# Reading an antibody interface on an RmlC-like cupin

The target, an RmlC-like cupin from Annulohypoxylon: MAAKQLMTPPDIPVNLVRAKAGETFMLGTVQIRVMEDGSNTHDRLGTAEFIVPPNTDGPPKHWHEMHDETFLVLSGRMRFFIKDGGIVDCTEGDYVTVPVRSVHTWGTLDEGCKFPNTFTPAYYINYFKLLSQLSEAGKPMDKEINAKAMTYFATIGVD

The starting antibody Fv: VH: EVQLVESGGGLVQPKGSLKLSCAASGFTFSKYGMNWVRQAPGKGLEWVARISKKRDEIATYYADSVKDRFTISRDDSQSMLYLQMNNLKTEDTAMYYCVRAYYPSSGFGYGGGGYYWGQGTLVTVSA VL: DIQMTQSTSSLSASLGDRVTISCRASQDVYNYLNWYQQKPDGTVKVLIYYASKLDSGVPSRFSGSGSGTDYSLTISNLEQEDIATYFCQQLWGRSWTFGGGTKLEIK

Folding the sequences together gives this model.
Amino acid sequence: MAAKQLMTPPDIPVNLVRAKAGETFMLGTVQIRVMEDGSNTHDRLGTAEFIVPPNTDGPPKHWHEMHDETFLVLSGRMRFFIKDGGIVDCTEGDYVTVPVRSVHTWGTLDEGCKFPNTFTPAYYINYFKLLSQLSEAGKPMDKEINAKAMTYFATIGVD
Amino acid sequence: EVQLVESGGGLVQPKGSLKLSCAASGFTFSKYGMNWVRQAPGKGLEWVARISKKRDEIATYYADSVKDRFTISRDDSQSMLYLQMNNLKTEDTAMYYCVRAYYPSSGFGYGGGGYYWGQGTLVTVSA
Amino acid sequence: DIQMTQSTSSLSASLGDRVTISCRASQDVYNYLNWYQQKPDGTVKVLIYYASKLDSGVPSRFSGSGSGTDYSLTISNLEQEDIATYFCQQLWGRSWTFGGGTKLEIK
Repeated sequence: MAAKQLMTPPDIPVNLVRAKAGETFMLGTVQIRVMEDGSNTHDRLGTAEFIVPPNTDGPPKHWHEMHDETFLVLSGRMRFFIKDGGIVDCTEGDYVTVPVRSVHTWGTLDEGCKFPNTFTPAYYINYFKLLSQLSEAGKPMDKEINAKAMTYFATIGVD
Repeated sequence: EVQLVESGGGLVQPKGSLKLSCAASGFTFSKYGMNWVRQAPGKGLEWVARISKKRDEIATYYADSVKDRFTISRDDSQSMLYLQMNNLKTEDTAMYYCVRAYYPSSGFGYGGGGYYWGQGTLVTVSA
Repeated sequence: DIQMTQSTSSLSASLGDRVTISCRASQDVYNYLNWYQQKPDGTVKVLIYYASKLDSGVPSRFSGSGSGTDYSLTISNLEQEDIATYFCQQLWGRSWTFGGGTKLEIK
């Protein structure tokens, strides 16, 4: 008799963030637009769009203990640095999954790039919000402040 | 005080060669991307080349108009930027500026374009 | 390459005036755009970075605005020392490219 009791369709809304909408902030010279902070997904999923100018270093080479993340390059060129000196250049349409505990970082050379960066779970977006609050827009992040912030978000640097 | 002093400009015949230098002081040279920008007489600004150093990797970039003829290089121990110009053309006649990036390359969020400009060195290419 | 167009090559104005210099990019440059002042003696300095941020030590009568492909530099309360050529530059593409410049003269 369990099969004959149909569940009422849930009324959880579909959430739409238009282009150029959503909370925005700067992390140094990087523009970040939060499209889903996890509040609509019980922290299972978060996504922010990154716009990264040319000649930009990303974070120090690191791994994460608590989340997976993905990158879908929408335009430009993004360089990934992976374990054992590996280097991979990604352009429009290329997709990168960084599983938990995968050593990586990224940056840009002579081109900028634009990509949604998705996190499972979403909580890691708060790392970028914290850094933005601790930095002045248009200035490089202080190494010691970033190193401390990384430990709060289960992000382990590799020297 | 940040200083960028270009030298090595002069008069040279077409198809000749010339090497420009830029002596840098007042900052940690090895942490910054460096550029050459030129301005032909009565014309606008034209970017020529960029050299950046990230950890132990050097990357160079060139405008199409000078690619394969010009070579940008740096000597971080002497805080010197160079531009080797080969197979010069009359169109290369310009004031050449040494330009330092706005911020050093460090941590997350580096960038910002050209901030400190030298006074320039004049290169004249004529028969 | 991203083309940068300054449609006005020369501009004449009176002391105390407000002037606006326009710059159009051939594609979105995501506010990675600087404004430079080149004095008659050839010296160049940055005025505005990231489309709207005033560089340290630049008078507040200078301001930048715009987004996407359309950007502007505004000089309010024009002073004699503002005689210069003004260039926009994009920092998004593979090559830095500059607008053709707008020469500002005081009547």

The site combines target strands, around Q31 and I51, with loops carrying T29, P53, D57 and D110. The antibody approaches it with CDRs from both chains. Antibody residues are marked VH or VL, unmarked residues are the target's, and numbering runs sequentially along each chain.

All structures and binding effects here are predicted by computation, not measured. Each variant is built on and compared with the template, the best design so far.

## Variant 1

What happens with VH S52→L, VH G109→D, VH Y110→W and VL W92→Q together? The serine grazes N55, and the glycine skims the L27–V30 stretch. The tyrosine's backbone hydrogen-bonds to T29 while the residue packs on N55 and T56. The tryptophan lies against I51, P53, G112 and C113.

Computed binding drops sharply, and no reliable pose emerges. Lost tryptophan packing or crowding in CDR-H3 could be responsible, but the mutations cannot be separated.

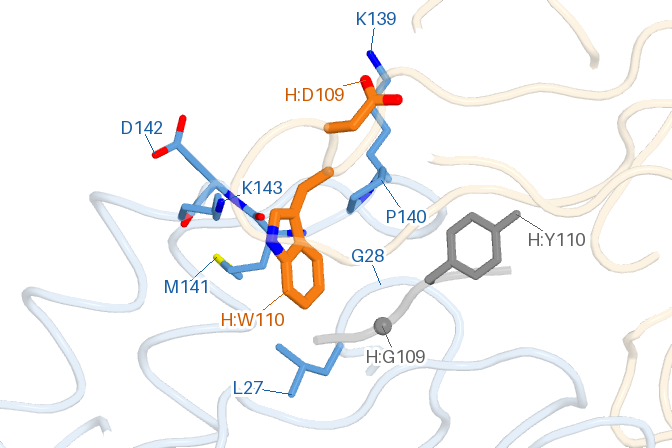
VH Y110→W and VH G109→D, superposed near L27, G28 and M141, with old side chains gray, new ones orange and target residues blue. Only one of the repeated predictions is pictured each time, with dashes for its possible hydrogen bonds; the text follows the consensus of the predictions, so the two can differ.

## Variant 2

VL Y32, in CDR-L1, hydrogen-bonds to Q31 and the backbones of T29 and I51, and packs on Q31, I51 and P53. How does VL Y32→E fare?

The variant is expected to be a much weaker binder, and cannot be placed with confidence. Glutamate probably cannot replace the ring's packing, and its charge would be costly to bury.

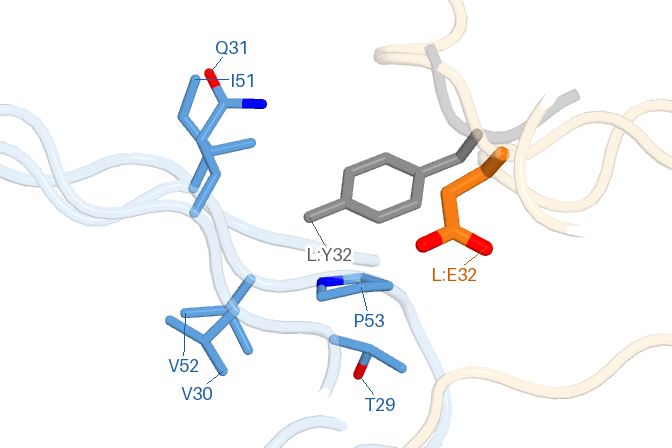
VL Y32→E beside T29, Q31, I51 and P53.

## Variant 3

What about the aromatic swaps VL Y32→F and VL W92→Y? Both original rings rest on I51 and P53.

The pair is predicted to be strongly deleterious, again leaving the pose uncertain. Phenylalanine lacks the hydrogen-bonding hydroxyl, and tyrosine offers less surface than tryptophan. Either loss might matter.

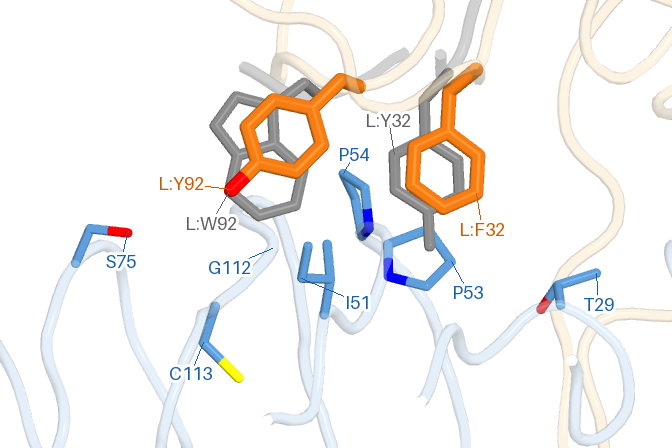
VL W92→Y and VL Y32→F near T29, I51, P53 and G112.

## Variant 4

VH R55, in CDR-H2, has no lasting contact with the target. What does VH R55→L do?

Computed binding is essentially unchanged, so the arginine stays. Leucine packs on F81, and VH Y110 adds contacts with T29 and P53, apparently without net benefit.

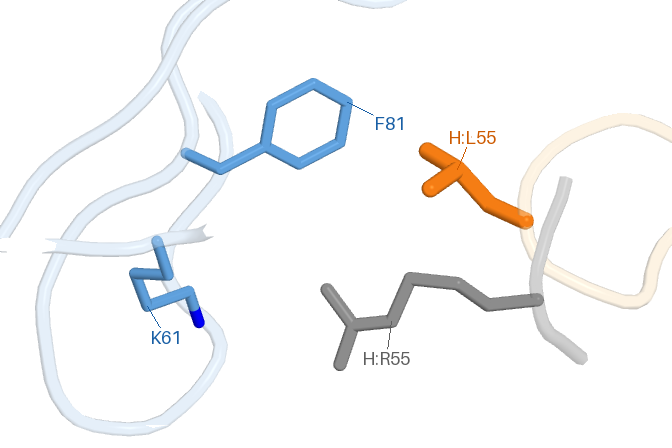
VH R55→L near K61 and F81.

## Variant 5

How does the interface take VH G33→N, VH D56→Y, VH S106→G and VH Y110→F? The first two residues make no consistent contact, the serine brushes D57, and the tyrosine engages T29, N55 and T56.

Computed binding goes up, and this variant becomes the template. VH F110 occupies a different patch, against L27, G28, L131, S135 and M141, while VH Y56 packs on F81. VH N33 only grazes N55, and VH G106 has no steady contact. The salt bridge to D57 passes from VH K54 to VH K53 and VH R55. Burying rings on hydrophobic surface plausibly helps, though no single mutation can take the credit.

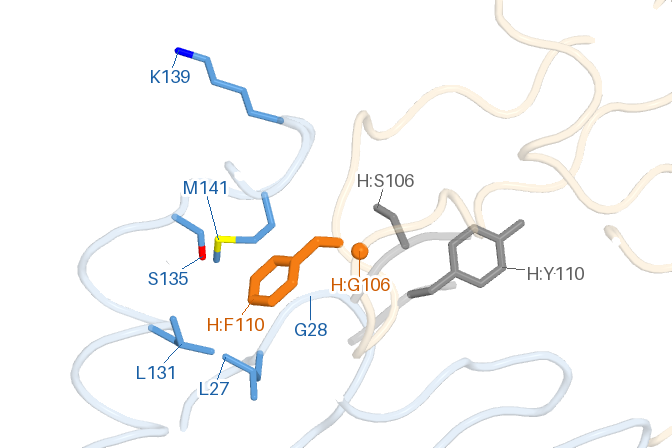
VH Y110→F and VH S106→G, superposed near L27, G28, L131 and M141.

## Variant 6

VL Y30 packs on I51 and hydrogen-bonds to Q31 through its backbone, beside VL Y32 on the same strands. What follows from VL Y30→S with VL Y32→R?

A far weaker binder is expected, with no dependable pose. Removing both rings probably strips much of the packing from I51.

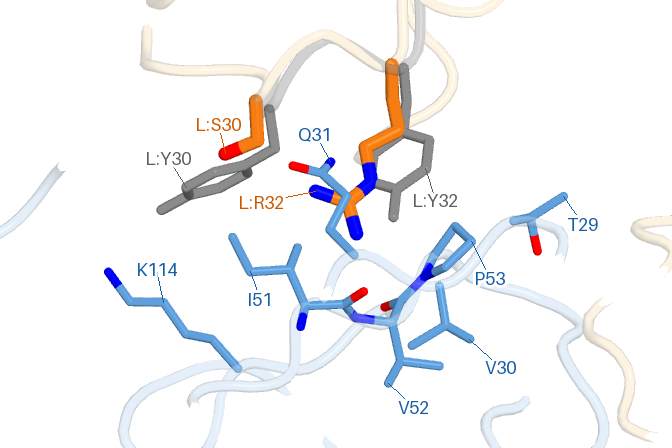
VL Y32→R and VL Y30→S, superposed near Q31, I51, P53 and K114.

## Variant 7

And VL Y32→K alone, which offers a long, positively charged side chain where the ring meets T29, Q31, I51 and P53?

Computed binding falls steeply, and the pose is unresolved. Since glutamate fares similarly, the likely problem is losing tyrosine's shape and hydrogen bonding, whatever the sign of the charge.

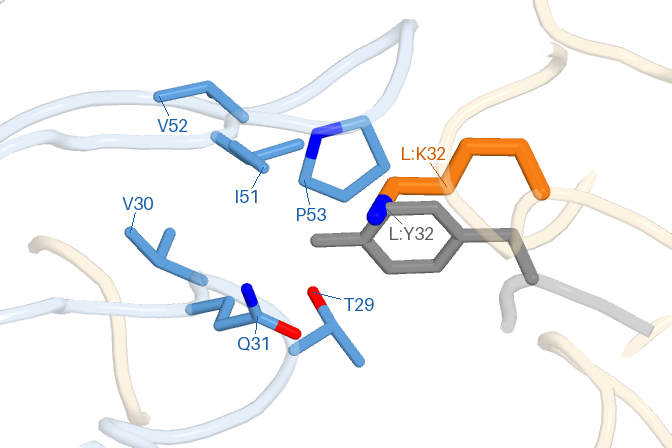
VL Y32→K beside T29, Q31, I51 and P53.

## Variant 8

What do VL Y30→E and VL Y50→D bring? The first tyrosine contacts Q31 and I51. The second, in CDR-L2, now packs on M26 and Q31 and hydrogen-bonds to Q31.

The pair is predicted to be beneficial, and both mutations enter the template. VL E30 keeps the backbone hydrogen bond and I51 packing, and adds a salt bridge to K114. VL D50 hydrogen-bonds to T29, and VL W92 trades V52 for K114. The new charge pairing is a plausible source of the gain, but neither mutation is tested alone.

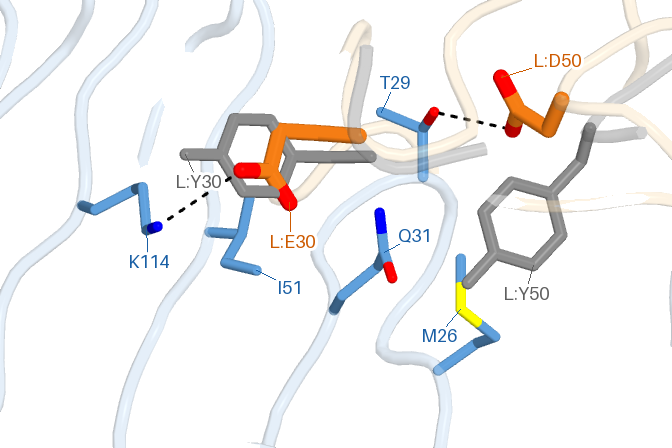
VL Y30→E and VL Y50→D with M26, T29, Q31, I51 and K114.

## Variant 9

VH R50 lightly touches N55 and D110, while VL Y32 holds its place against T29, Q31, I51 and P53. What if both shrink, through VH R50→G and VL Y32→S?

This is expected to be a much weaker binder. Glycine makes no stable contact, serine merely brushes P54, and VL E30 loses its hydrogen bond to Q31. The missing tyrosine is the likelier cause, given variants 2 and 7.

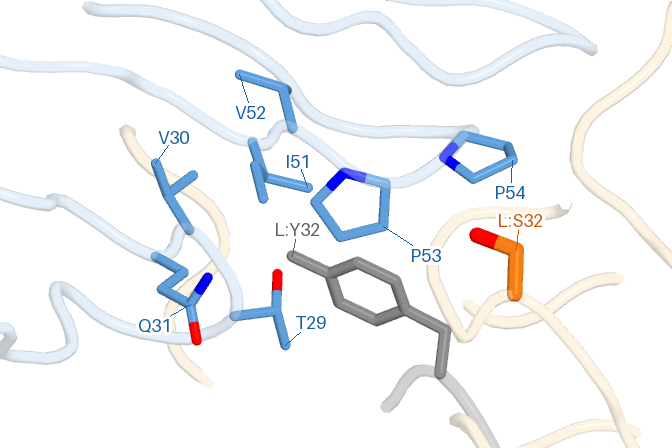
VL Y32→S near T29, Q31, I51 and P54.

## Variant 10

VH Y56 packs on F81. What does the larger ring of VH Y56→W change?

The mutation is predicted to be neutral and is not kept. Tryptophan also packs on F81, suggesting that either ring serves. Elsewhere, VH K54 gains hydrogen bonds to the backbones of N55 and T108, while VH F108 loses F128.

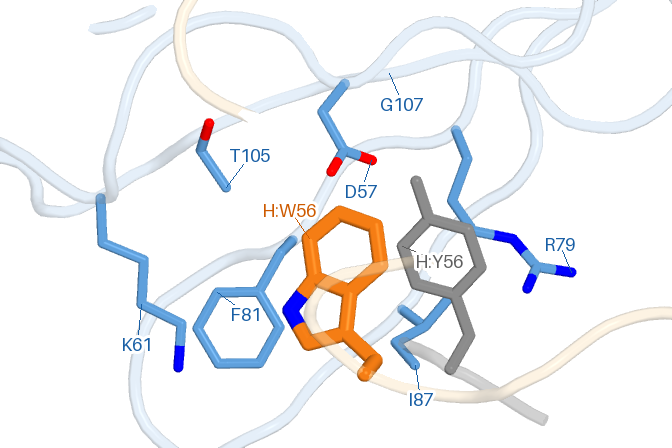
VH Y56→W near K61, R79, F81 and I87.

## Variant 11

How do VH G107→H and VL Y32→F combine? The glycine sits lightly against D57 and G58, and the tyrosine both packs and hydrogen-bonds around Q31 and I51.

Computed binding goes down a long way. Histidine hydrogen-bonds to the G58 backbone and packs on P59 and P60. Phenylalanine still touches Q31 and P53, but loses I51 and the hydrogen bonds. This points to the hydroxyl, although histidine may also strain CDR-H3.

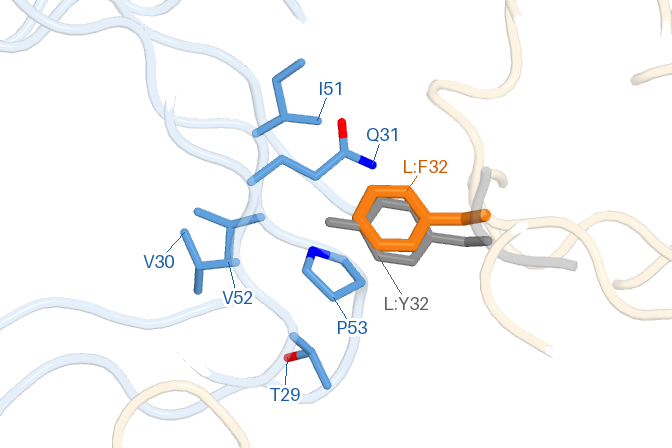
VL Y32→F beside T29, Q31, I51 and P53.

## Variant 12

VH R55 now forms a salt bridge with D57, and VL R94, in CDR-L3, packs on D110. What comes of VH R55→M and VL R94→Y?

Together they are predicted to be highly deleterious. Methionine hardly reaches D57, while tyrosine still packs on D110. Losing positive charge beside these aspartates may be the cost. Variant 4 tolerates leucine at VH 55, but its template has no salt bridge there to lose.

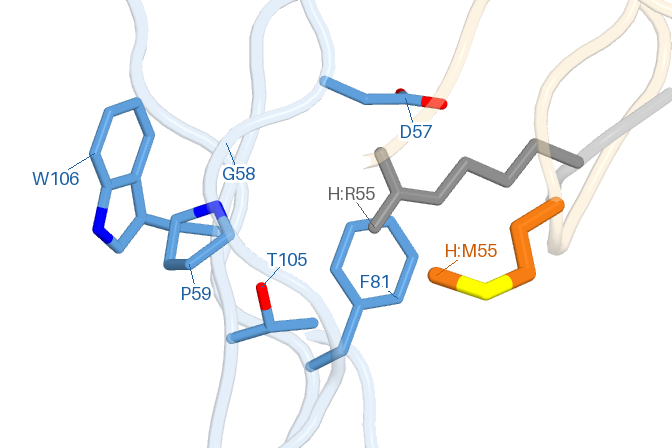
VH R55→M near D57, G58, P59 and F81.

## Variant 13

VH Y102, in CDR-H3, rests on T29. What is the effect of VH Y102→D?

Computed binding holds level, and the template stands. Aspartate only skims N55, but VH Y103 takes up packing on T29, perhaps compensating.

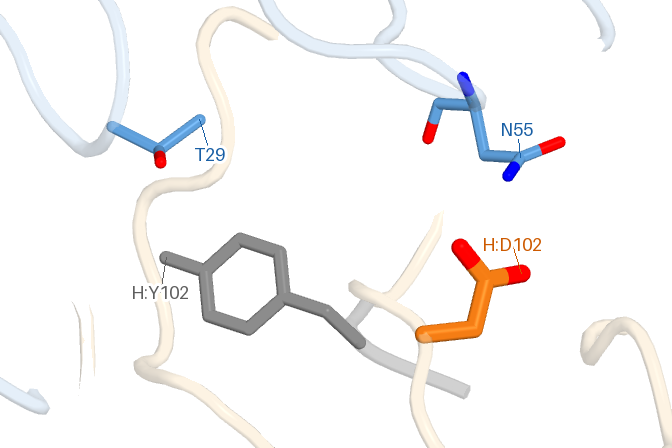
VH Y102→D with T29 and N55.

## Variant 14

VH G112, farther along CDR-H3, just touches G138. How does VH G112→D compare?

It is expected to bind about as well, and is not carried forward. Aspartate brushes G138 and P140, and VH G113 gains a backbone hydrogen bond with G138. The side chain seems too peripheral to matter much.

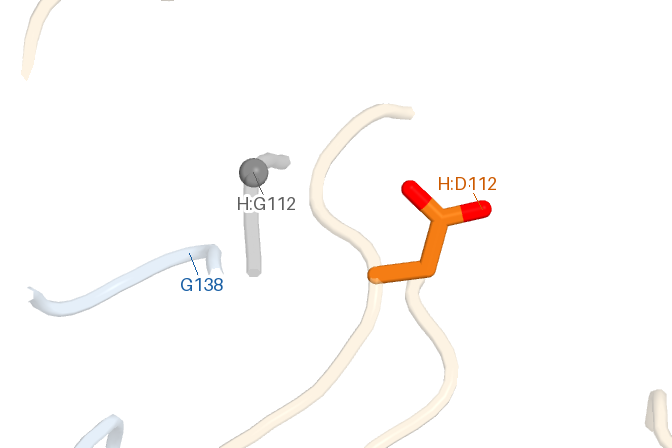
VH G112→D, superposed near G138.

## Variant 15

What about reversing charges with VH R55→E and VL R94→D, where the arginines meet D57 and D110 respectively?

Computed binding goes down. Each new carboxylate lies near a target aspartate, so repulsion is likely. Yet the loss is smaller than in variant 12, so charge alone cannot explain both. New hydrogen bonds, from VH Y56 to D57 and between the VH F108 and G58 backbones, may soften it.

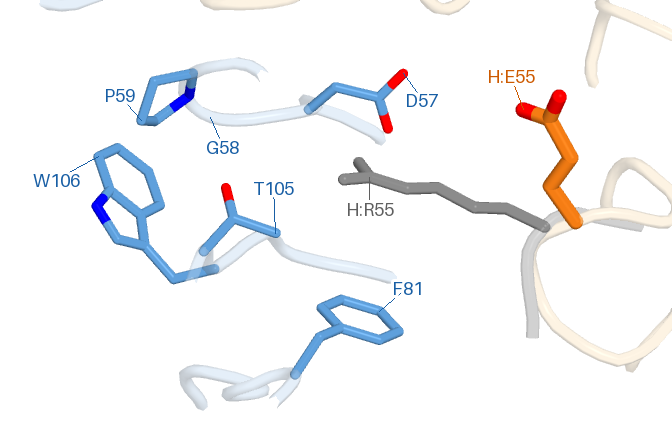
VH R55→E near D57, G58 and P59.

## Variant 16

VH G109 makes a backbone hydrogen bond with T29. What happens when VH G109→P stiffens this part of CDR-H3?

The variant is expected to be a stronger binder and becomes the template. Proline's backbone hydrogen-bonds to G28, and its ring packs on L131 and N146. VH F108 gains F50, while VH F110 leaves L27 and G28 and gains N146. Proline probably adds packing while holding the loop in a suitable shape.

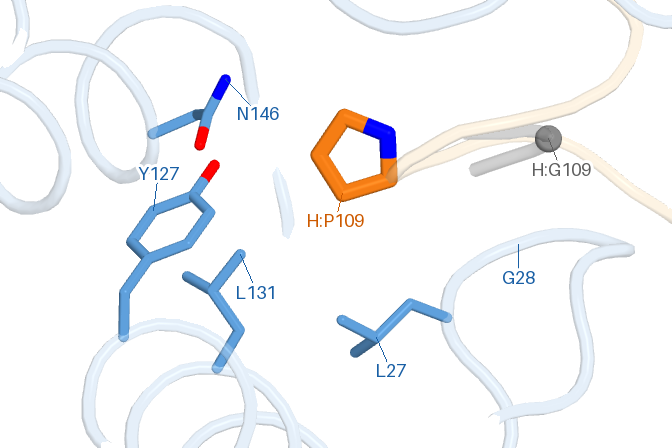
VH G109→P, superposed near G28, Y127, L131 and N146.

## What this target wants from a binder

Variant 16 is the best design overall, combining the mutations of variants 5, 8 and 16. It is predicted to bind far more strongly than the start, with a confidently modelled interface.

Its sequence: VH: EVQLVESGGGLVQPKGSLKLSCAASGFTFSKYNMNWVRQAPGKGLEWVARISKKRYEIATYYADSVKDRFTISRDDSQSMLYLQMNNLKTEDTAMYYCVRAYYPSGGFPFGGGGYYWGQGTLVTVSA VL: DIQMTQSTSSLSASLGDRVTISCRASQDVENYLNWYQQKPDGTVKVLIYDASKLDSGVPSRFSGSGSGTDYSLTISNLEQEDIATYFCQQLWGRSWTFGGGTKLEIK

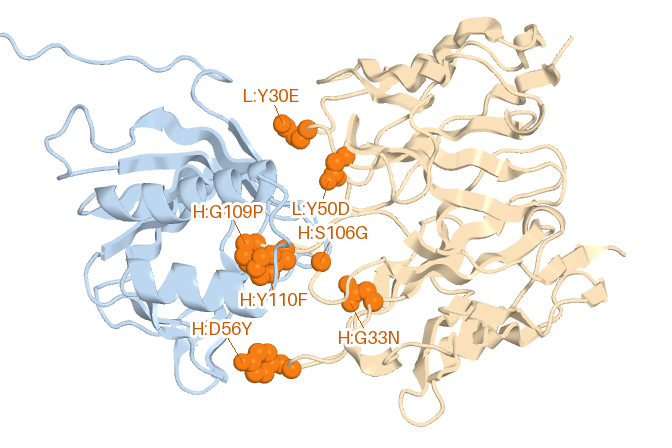
The final complex, with the target pale blue, the binder pale orange and side chains that differ from the start as orange spheres.

The predictions most clearly favor tyrosine at VL 32, packing on Q31 and P53 while hydrogen-bonding to Q31 and the T29 and I51 backbones. They also support keeping VL W92 on I51 and P53, although it is never changed alone.

In CDR-H3, they favor a hydrophobic tip. VH F108, never mutated, nestles among L27, V30, F50, P59, W106 and F128. Proline at VH 109 meets L131, and phenylalanine at VH 110 meets M141. In CDR-H2, tyrosine or tryptophan at VH 56 covers F81.

Around this packing, the models favor complementary charges: VH K53 and VH R55 at D57, VL R94 at D110 and E111, and VL D28 and VL E30 at K20, with the glutamate also reaching K114. The evidence here comes from contacts and combined mutations.

The predictions argue against replacing VL Y32, or removing the arginines at VH 55 and VL 94 together. Aspartate at VH 102 or VH 112 is tolerated but offers no computed gain.